Mutating an antibody against an ArsR/SmtB family regulator

The target, an ArsR/SmtB family metalloregulator from Actinomycetota: MTERRNLTVEVFGALSDPVRLDLLAHIAASGPICVCHLEEALPYQQPRISKHLAVLRRAGLVTTRREGNWVYYSLEAQALEIARDFVDQLERSMHVPHLTGVCEEPE

The starting binder, an antibody Fv: VH: EVQLVESGGGLVQPGGSLRLSCAASGFPFSLFYMSWVRQAPGKGLEWVANINPGGSKTYYLDSLKGRFTISRDNAKNSLYLQMNSLRAEDTAVYYCARGTLFMPSLFFPWGQGTLVTVSS VL: DIQMTQSPSSLSASVGDRVTITCRASQGISNELAWYQQKPGKAPKLLLYAGDGLASGVPSRFSGSGSGTDFTLTISSLQPEDFATYYCQQYFSIPLTFGQGTKVEIK

This is the structural model for those sequences.
Amino acid sequence: MTERRNLTVEVFGALSDPVRLDLLAHIAASGPICVCHLEEALPYQQPRISKHLAVLRRAGLVTTRREGNWVYYSLEAQALEIARDFVDQLERSMHVPHLTGVCEEPE
Amino acid sequence: EVQLVESGGGLVQPGGSLRLSCAASGFPFSLFYMSWVRQAPGKGLEWVANINPGGSKTYYLDSLKGRFTISRDNAKNSLYLQMNSLRAEDTAVYYCARGTLFMPSLFFPWGQGTLVTVSS
Amino acid sequence: DIQMTQSPSSLSASVGDRVTITCRASQGISNELAWYQQKPGKAPKLLLYAGDGLASGVPSRFSGSGSGTDFTLTISSLQPEDFATYYCQQYFSIPLTFGQGTKVEIK
């Protein structure tokens, strides 16, 4: 298993693409959805969508459920929590007092 | 099936006003950026305005600011363009076009357009 | 504002010909360039995005290349349904701007 910092980098890496962000937003709004319906809604072809969904799945941002011959994608909360926790950590750190003189370890 | 249908075009005198509508269906309208793009007869394409999914941010071609207002009603799946102080050079087919949340200026699909003619 | 210049303004070609259309931006736009096809009396249709990405439903005889300022649309074997006007569009910055168009006519 990768450390928490490695998981955070993987999640933000997966979020760092406009096609993948469009896919996530659409899955969030539609609920469980297959690649063919994503292709109908978005300007991207199925092979490209499938490649990006694999990246999202590897990062834990989406999960799959098989029904017959169809694979449906849904959002997964765990990876979203990782991203949110990092952003929250940055926001809390904005209130740290100014350091003087030299670079020192964070408090 | 994703569809965009414009309406409200017609003949109007210079200085007049006209309101265009675009009815959207087949997709979650409130997730998408929307634009107006126009094409004067025999001419190329010109971007007019863009609006974000929530309707709170609008962008215009500089020469049209103050005369044209883009708006949307997400409850009605509708996009609008209010055109005031119309001039002959505003004569064009007006298209509504959809952009994705993260590629807002990549237009897929376009409506069929509605013709606005500004003439005495 | 970023000016988009297409070449040629028009061309005549036969079914089966290889057709190449170029588009030049007045400043760098990375790969944020789309191509549209428009037939008389019809709305534009997205063909390519990101310089070389094939849009949903577009046949593989269409291809794109380029980045920065110089971009190319190629039709490898022209078909009867490909006689149309083609526009490039930059989406790097507002105002969004289009090339003046290239009309492809039957010889």

Binder residues carry HC (heavy chain) or LC (light chain) and are numbered sequentially along each chain. Unprefixed residues are the target's.

The site has two parts. HC CDR1 and CDR3 lie against a helix bearing P18, L21, D22, H26 and A29. Beside it, A41, the L42 to Q45 loop and R48 are covered mainly by HC CDR3 and the region around LC CDR2. Every structure and outcome here is computed, with nothing measured in a lab. Each trial is compared with the parent sequence, the best design so far.

Problem 1: HC P28 rests on H26, HC L31 on A29, and the HC L101 backbone hydrogen-bonds to D22. HC M34 has no steady contact. What does HC P28->I + L31->M + M34->L + L101->F do?

Solution: The variant is a poorer predicted binder. HC I28 reaches A29 and S30, HC M31 adds A25, and the D22 bond survives, so the contacts leave the drop unexplained.

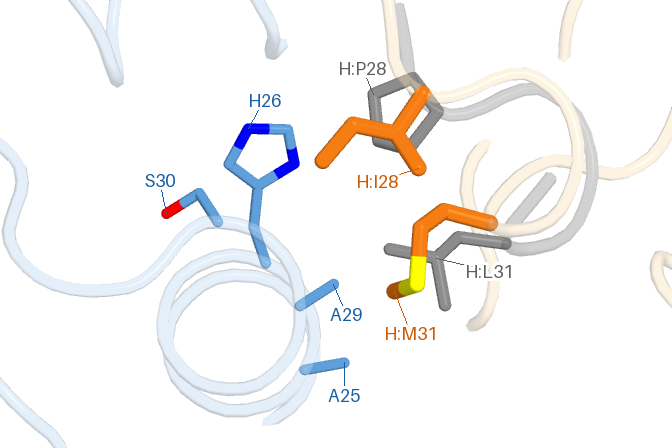
HC L31->M and P28->I beside A25, H26, A29 and S30, with old side chains gray, new ones orange and target residues blue. The close-ups each come from a single predicted structure, whose polar contacts are dashed; the discussion ignores those that don't recur across predictions.

Problem 2: HC F102 contacts P18, L21 and D22, HC F108 covers L42 and P43, and LC S56 bonds to the P43 backbone. HC S105 has no steady contact. How does HC F102->A + S105->G + F108->W + LC S56->T fare?

Solution: The predicted effect is positive, and this becomes the parent sequence. HC A102 still touches P18 and L21 and keeps the backbone bond to D22. HC W108 adds A41, and LC T56 adds Q45. Broader coverage around the loop may help, though no mutation is isolated.

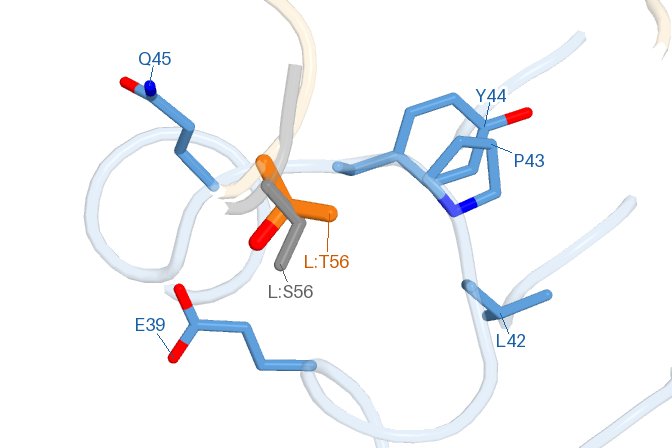
LC S56->T near P43, Y44 and Q45.

Problem 3: HC P28 now touches H26 and A29, while HC L101 offers only its backbone bond to D22. What about HC P28->I + L101->F alone?

Solution: The pair is predicted to be beneficial and is carried forward. HC I28 settles on A29 and S30, and HC F101 gains A25, plausibly because small helix residues leave room for hydrophobic side chains. The earlier drop may therefore reflect HC M31, HC L34 or the different parent.

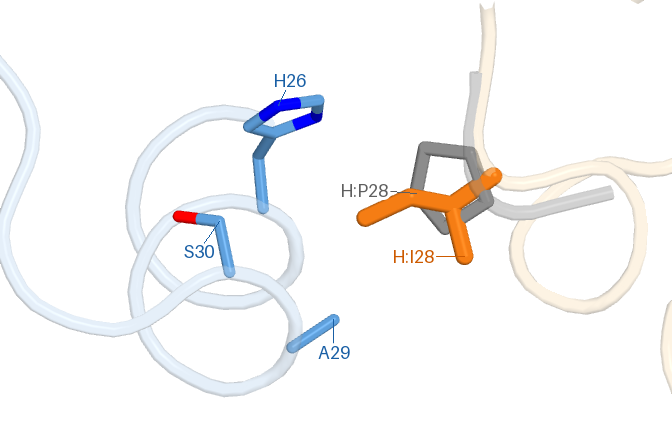
HC P28->I beside H26, A29 and S30.

Problem 4: HC F32 sits against L42, and HC Y33 has no steady contact. What follows from HC F32->L + Y33->D?

Solution: This is a better predicted binder and the new parent sequence. HC L32 only grazes H26 and HC D33 has no steady contact, but HC F101 now leans on D22 and LC L46 on P43. The benefit may be indirect, through how the loops settle.

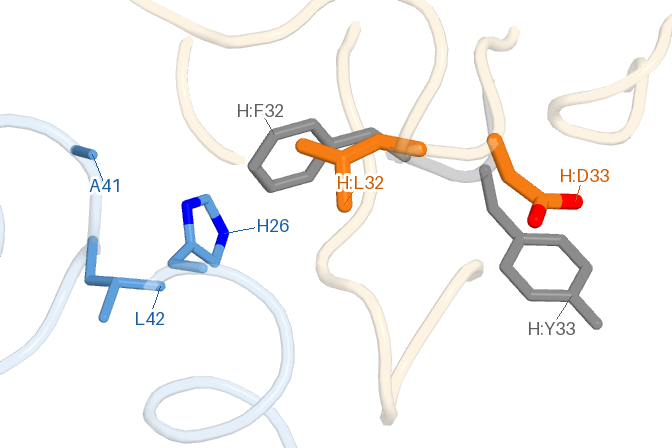
HC F32->L and Y33->D with H26, A41 and L42.

Problem 5: LC Y49 lies against Y44 and R48 and hydrogen-bonds to R48, while the LC A55 backbone bonds to Q45. What does LC Y49->H + A55->W do?

Solution: The predicted effect is strongly negative, and no reliable complex emerges. Histidine may fall short of R48, or tryptophan may crowd the loop.

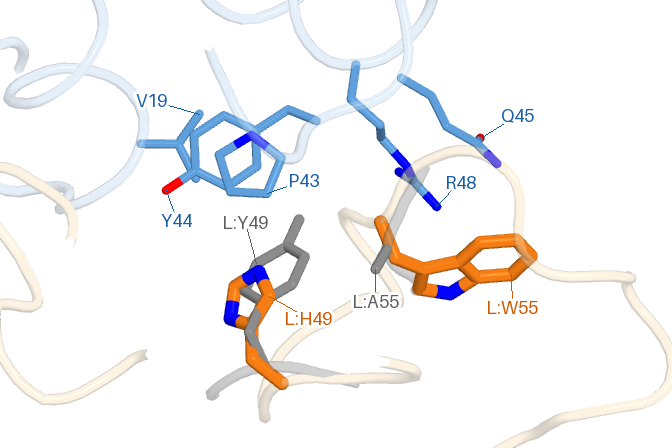
LC Y49->H and A55->W near Y44, Q45 and R48.

Problem 6: LC A55 and LC T56 hold Q45 and P43 through backbone hydrogen bonds. How does LC A55->N + T56->Y compare?

Solution: It is a far poorer predicted binder, with no trustworthy placement. Backbone bonds need a close approach, which larger side chains could obstruct.

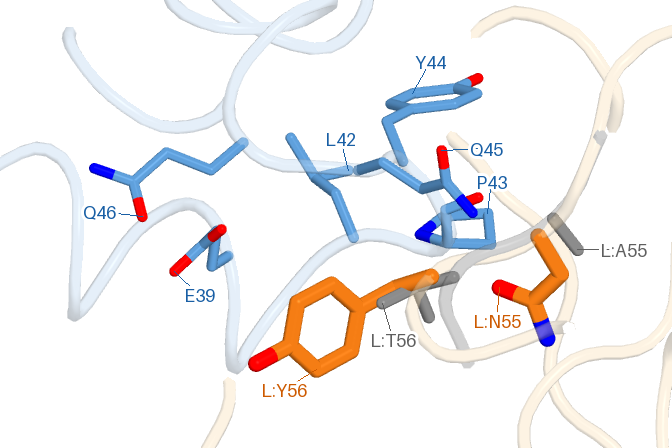
LC T56->Y and A55->N along L42 to Q46.

Problem 7: HC L31 covers A25, H26 and A29. HC R98 bonds to the A41 backbone, HC T100 to D22 and LC Y49 to R48. What happens with HC L31->F + R98->W + T100->Y + LC Y49->Q?

Solution: The set is predicted to be highly deleterious, and the binding mode becomes uncertain. Three hydrogen-bonding residues change while three aromatics arrive, so either lost bonds or crowding could be responsible.

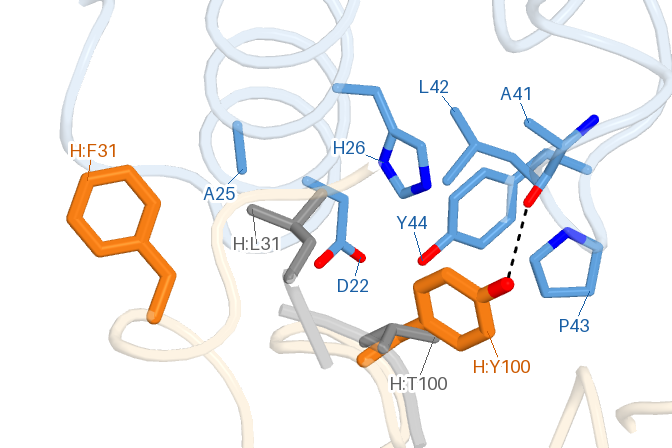
HC T100->Y and L31->F near D22, A25, H26 and P43.

Problem 8: HC A102 nestles against P18 and L21, and LC T56 against P43. What is the effect of HC A102->K + LC T56->F?

Solution: The predicted effect is sharply negative, leaving no dependable structure. Lysine brings charge to a hydrophobic patch, and phenylalanine, like tyrosine before it, may be too bulky beside P43.

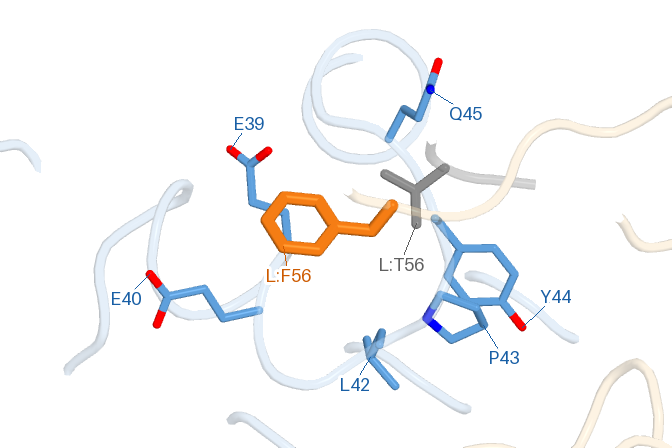
LC T56->F near P43, Y44 and Q45.

Problem 9: HC R98, HC F101, LC Y49 and LC A55 hydrogen-bond to A41, D22, R48 and Q45, respectively. How does HC R98->K + F101->Y + LC Y49->K + A55->M fare?

Solution: The result is a much poorer predicted binder that cannot be placed with confidence. Repulsion between LC K49 and R48 is one possibility among several.

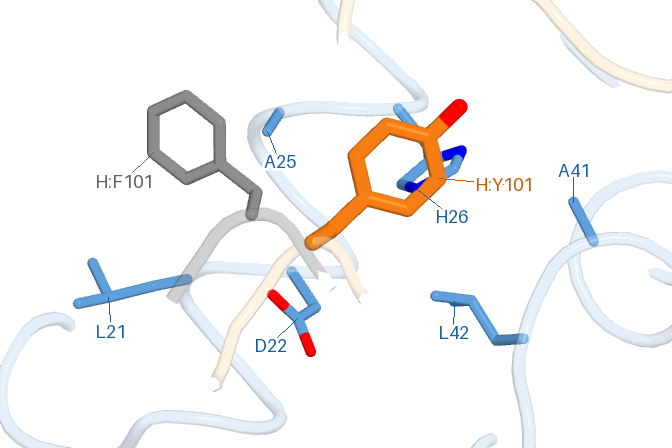
HC F101->Y overlaid on the parent's pose, near L21, D22 and A25.

Problem 10: HC I28 and HC L31 cover the helix from A25 to S30, HC A102 touches P18 and L21, and LC L54 touches Q45. What does HC I28->V + L31->I + A102->G + LC L54->V do?

Solution: These mutations are predicted to be deleterious. HC I31 and LC V54 keep their partners, but HC V28 loses S30 and HC G102 loses P18 and L21. Thinner hydrophobic packing is the likely cost.

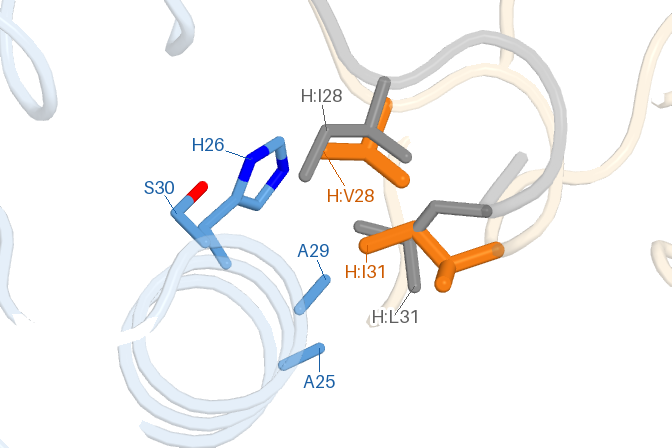
HC L31->I and I28->V beside A25, H26, A29 and S30.

Problem 11: HC I28 meets A29 and S30, LC Y49 meets Y44 and R48, LC G53 grazes R48, and LC L54 touches Q45. What about HC I28->Y + LC Y49->W + G53->P + L54->V?

Solution: The predicted effect is strongly negative. LC W49 lies on P43 and Y44 without bonding to R48. LC D52 gains a salt bridge to R48 and LC V54 a backbone bond to Q45, but LC A55 loses its own, and HC M103 leaves Y44. The new contacts apparently do not compensate.

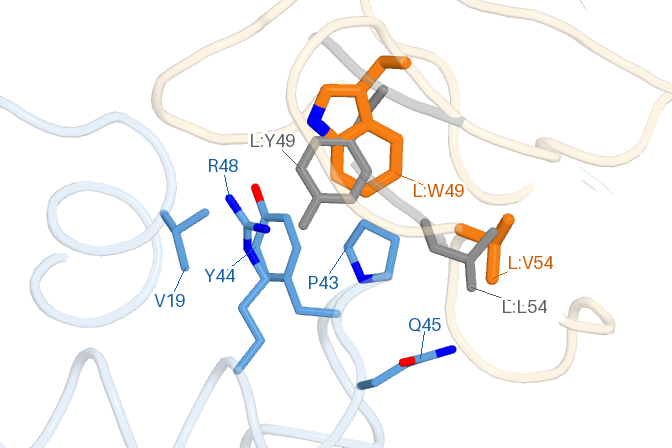
LC Y49->W and L54->V near P43, Y44, Q45 and R48.

Problem 12: HC T100 bonds to D22 and touches P43, while LC A55 bonds to Q45. What follows from HC T100->G + LC A55->P?

Solution: This is a far poorer predicted binder. Both new residues barely reach the target, and LC L54 and LC T56 lose packing too. Glycine has no hydroxyl and proline no backbone NH, which probably explains the missing bonds.

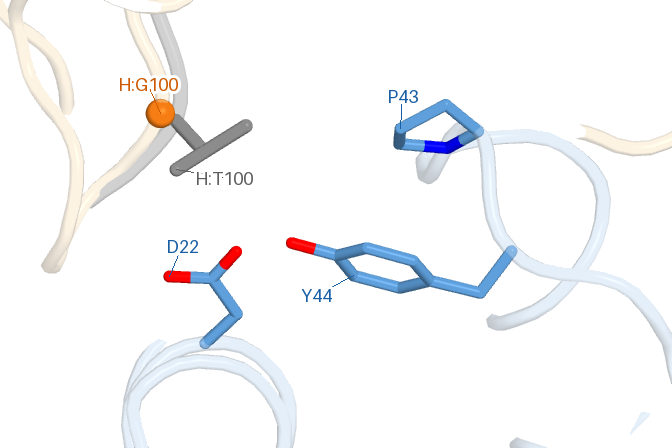
HC T100->G with D22, P43 and Y44.

Problem 13: HC T100 spans D22 and P43, and HC W108 covers A41, L42 and P43. How does HC T100->S + W108->E compare?

Solution: The pair is predicted to be severely deleterious, with no reliable pose. Serine retains a hydroxyl, so suspicion falls more on glutamate, which puts charge against a nonpolar surface near the acidic E40.

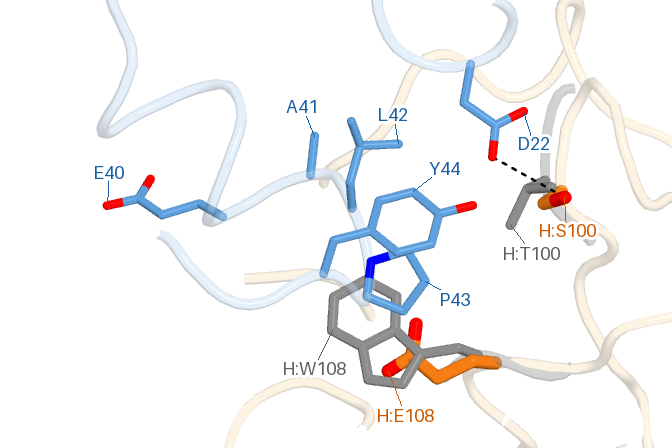
HC W108->E and T100->S near D22 and E40 to Y44.

Problem 14: HC I28 touches A29 and S30, HC F101 touches D22 and A25, HC A102 touches P18 and L21, and LC L54 touches Q45. What does HC I28->F + F101->L + A102->G + LC L54->E do?

Solution: The predicted effect is large and negative. HC F28 adds H26 and HC L101 shifts to L21, but HC G102 keeps only its backbone bond, LC E54 barely reaches Q45, and HC L31 loses its grip on the helix. Both halves of the interface seem to loosen.

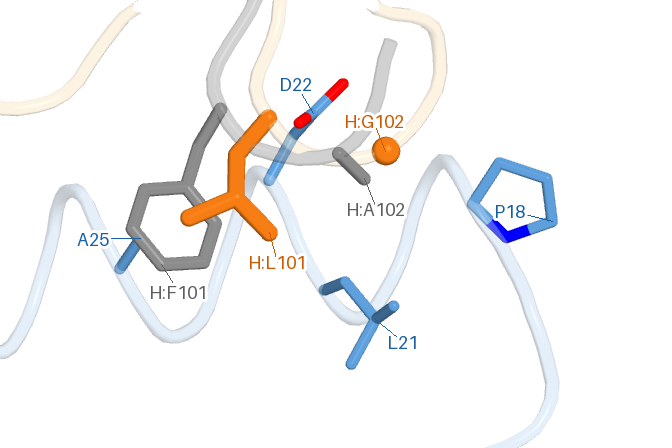
HC F101->L and A102->G beside P18, L21, D22 and A25.

Problem 15: HC I28 rests on A29 and S30, and HC L32 brushes H26. What happens with HC I28->Y + L32->F?

Solution: The variant is a poorer predicted binder. HC Y28 gains H26, HC F32 finds no steady partner, and HC L31 loses H26 and A29. The rings may unsettle their neighbor's fit.

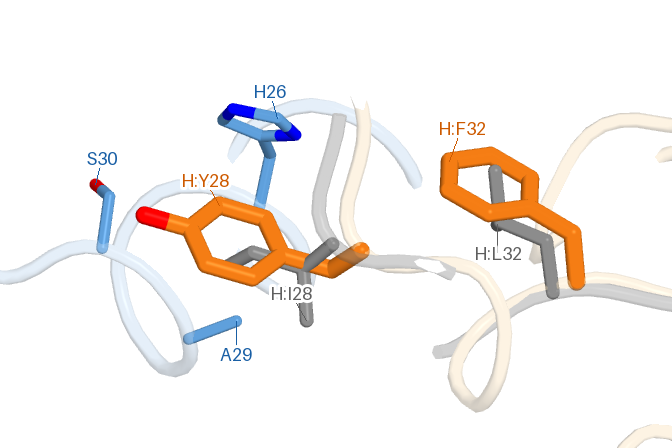
HC I28->Y and L32->F with H26, A29 and S30.

Problem 16: HC L31 and HC A102 lie on the helix, HC W108 on A41 to P43, and LC Y49 on Y44 and R48. How does HC L31->S + A102->Y + W108->Y + LC Y49->K fare?

Solution: The set is predicted to be highly deleterious and yields no credible complex. Phenylalanine was accommodated at HC 102 and HC 108, so the lost leucine and the lysine near R48 are likelier suspects than ring size.

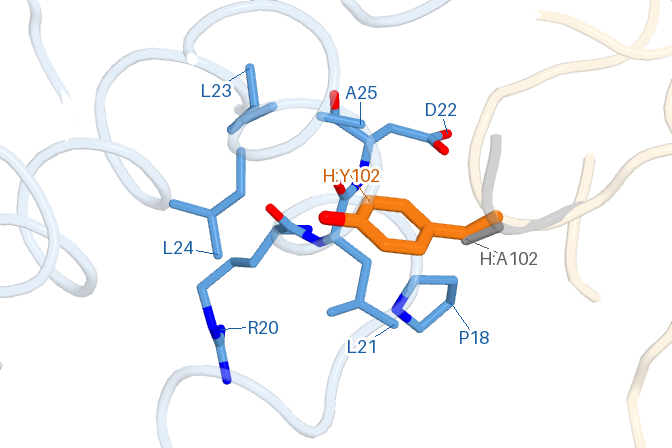
HC A102->Y overlaid on the parent's pose, near P18, L21 and D22.

Problem 17: HC L32 brushes H26, and LC L54 lies against Q45. What does HC L32->I + LC L54->I do?

Solution: The predicted effect is negative. LC I54 keeps Q45, but HC I32 has no steady contact, and HC L31 again loses H26 and A29. As in trial 15, this hints that leucine at HC 32 helps position its neighbor.

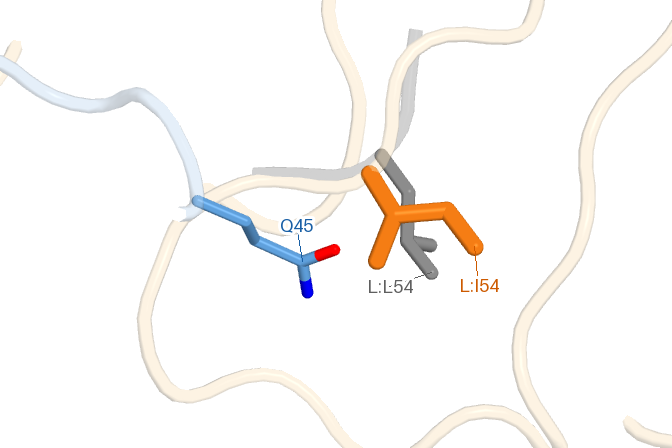
LC L54->I beside Q45.

The best design comes from trial 4 and is a far better predicted binder than the start. It carries HC P28->I + F32->L + Y33->D + L101->F + F102->A + S105->G + F108->W + LC S56->T.

Its sequence: VH: EVQLVESGGGLVQPGGSLRLSCAASGFIFSLLDMSWVRQAPGKGLEWVANINPGGSKTYYLDSLKGRFTISRDNAKNSLYLQMNSLRAEDTAVYYCARGTFAMPGLFWPWGQGTLVTVSS VL: DIQMTQSPSSLSASVGDRVTITCRASQGISNELAWYQQKPGKAPKLLLYAGDGLATGVPSRFSGSGSGTDFTLTISSLQPEDFATYYCQQYFSIPLTFGQGTKVEIK

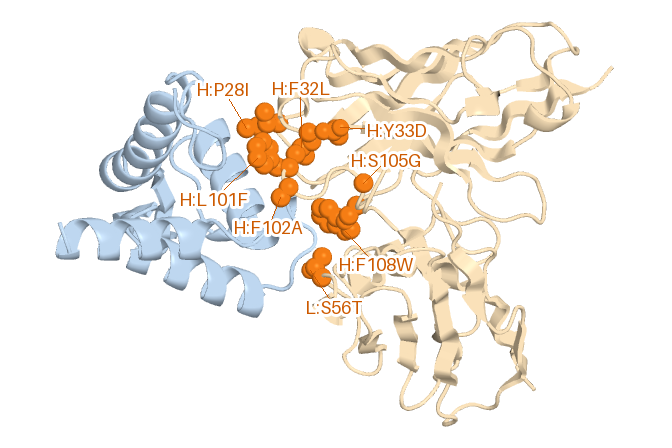
The final complex, with the target pale blue, the binder pale orange and mutated side chains as orange spheres.

Along the helix, the predictions favor hydrophobic side chains: HC I28 and HC L31 over A25 to S30, HC F101 on A25, and HC A102 and HC M103 around P18, with HC L32 in apparent support. D22 takes hydrogen bonds from HC T100 and the CDR3 backbone.

Around the loop, they favor a broad aromatic, HC W108, over A41 to P43, with HC R98 bonding to the A41 backbone and LC Y49 engaging Y44 and R48. Small residues at LC 55 and LC 56 suit the backbone bonds to Q45 and P43.

They disfavor replacing LC Y49, enlarging LC A55 or LC T56, putting glycine at HC 100 or HC 102, and placing charge on the nonpolar patches. Because the mutations came in groups, each of these preferences remains an inference.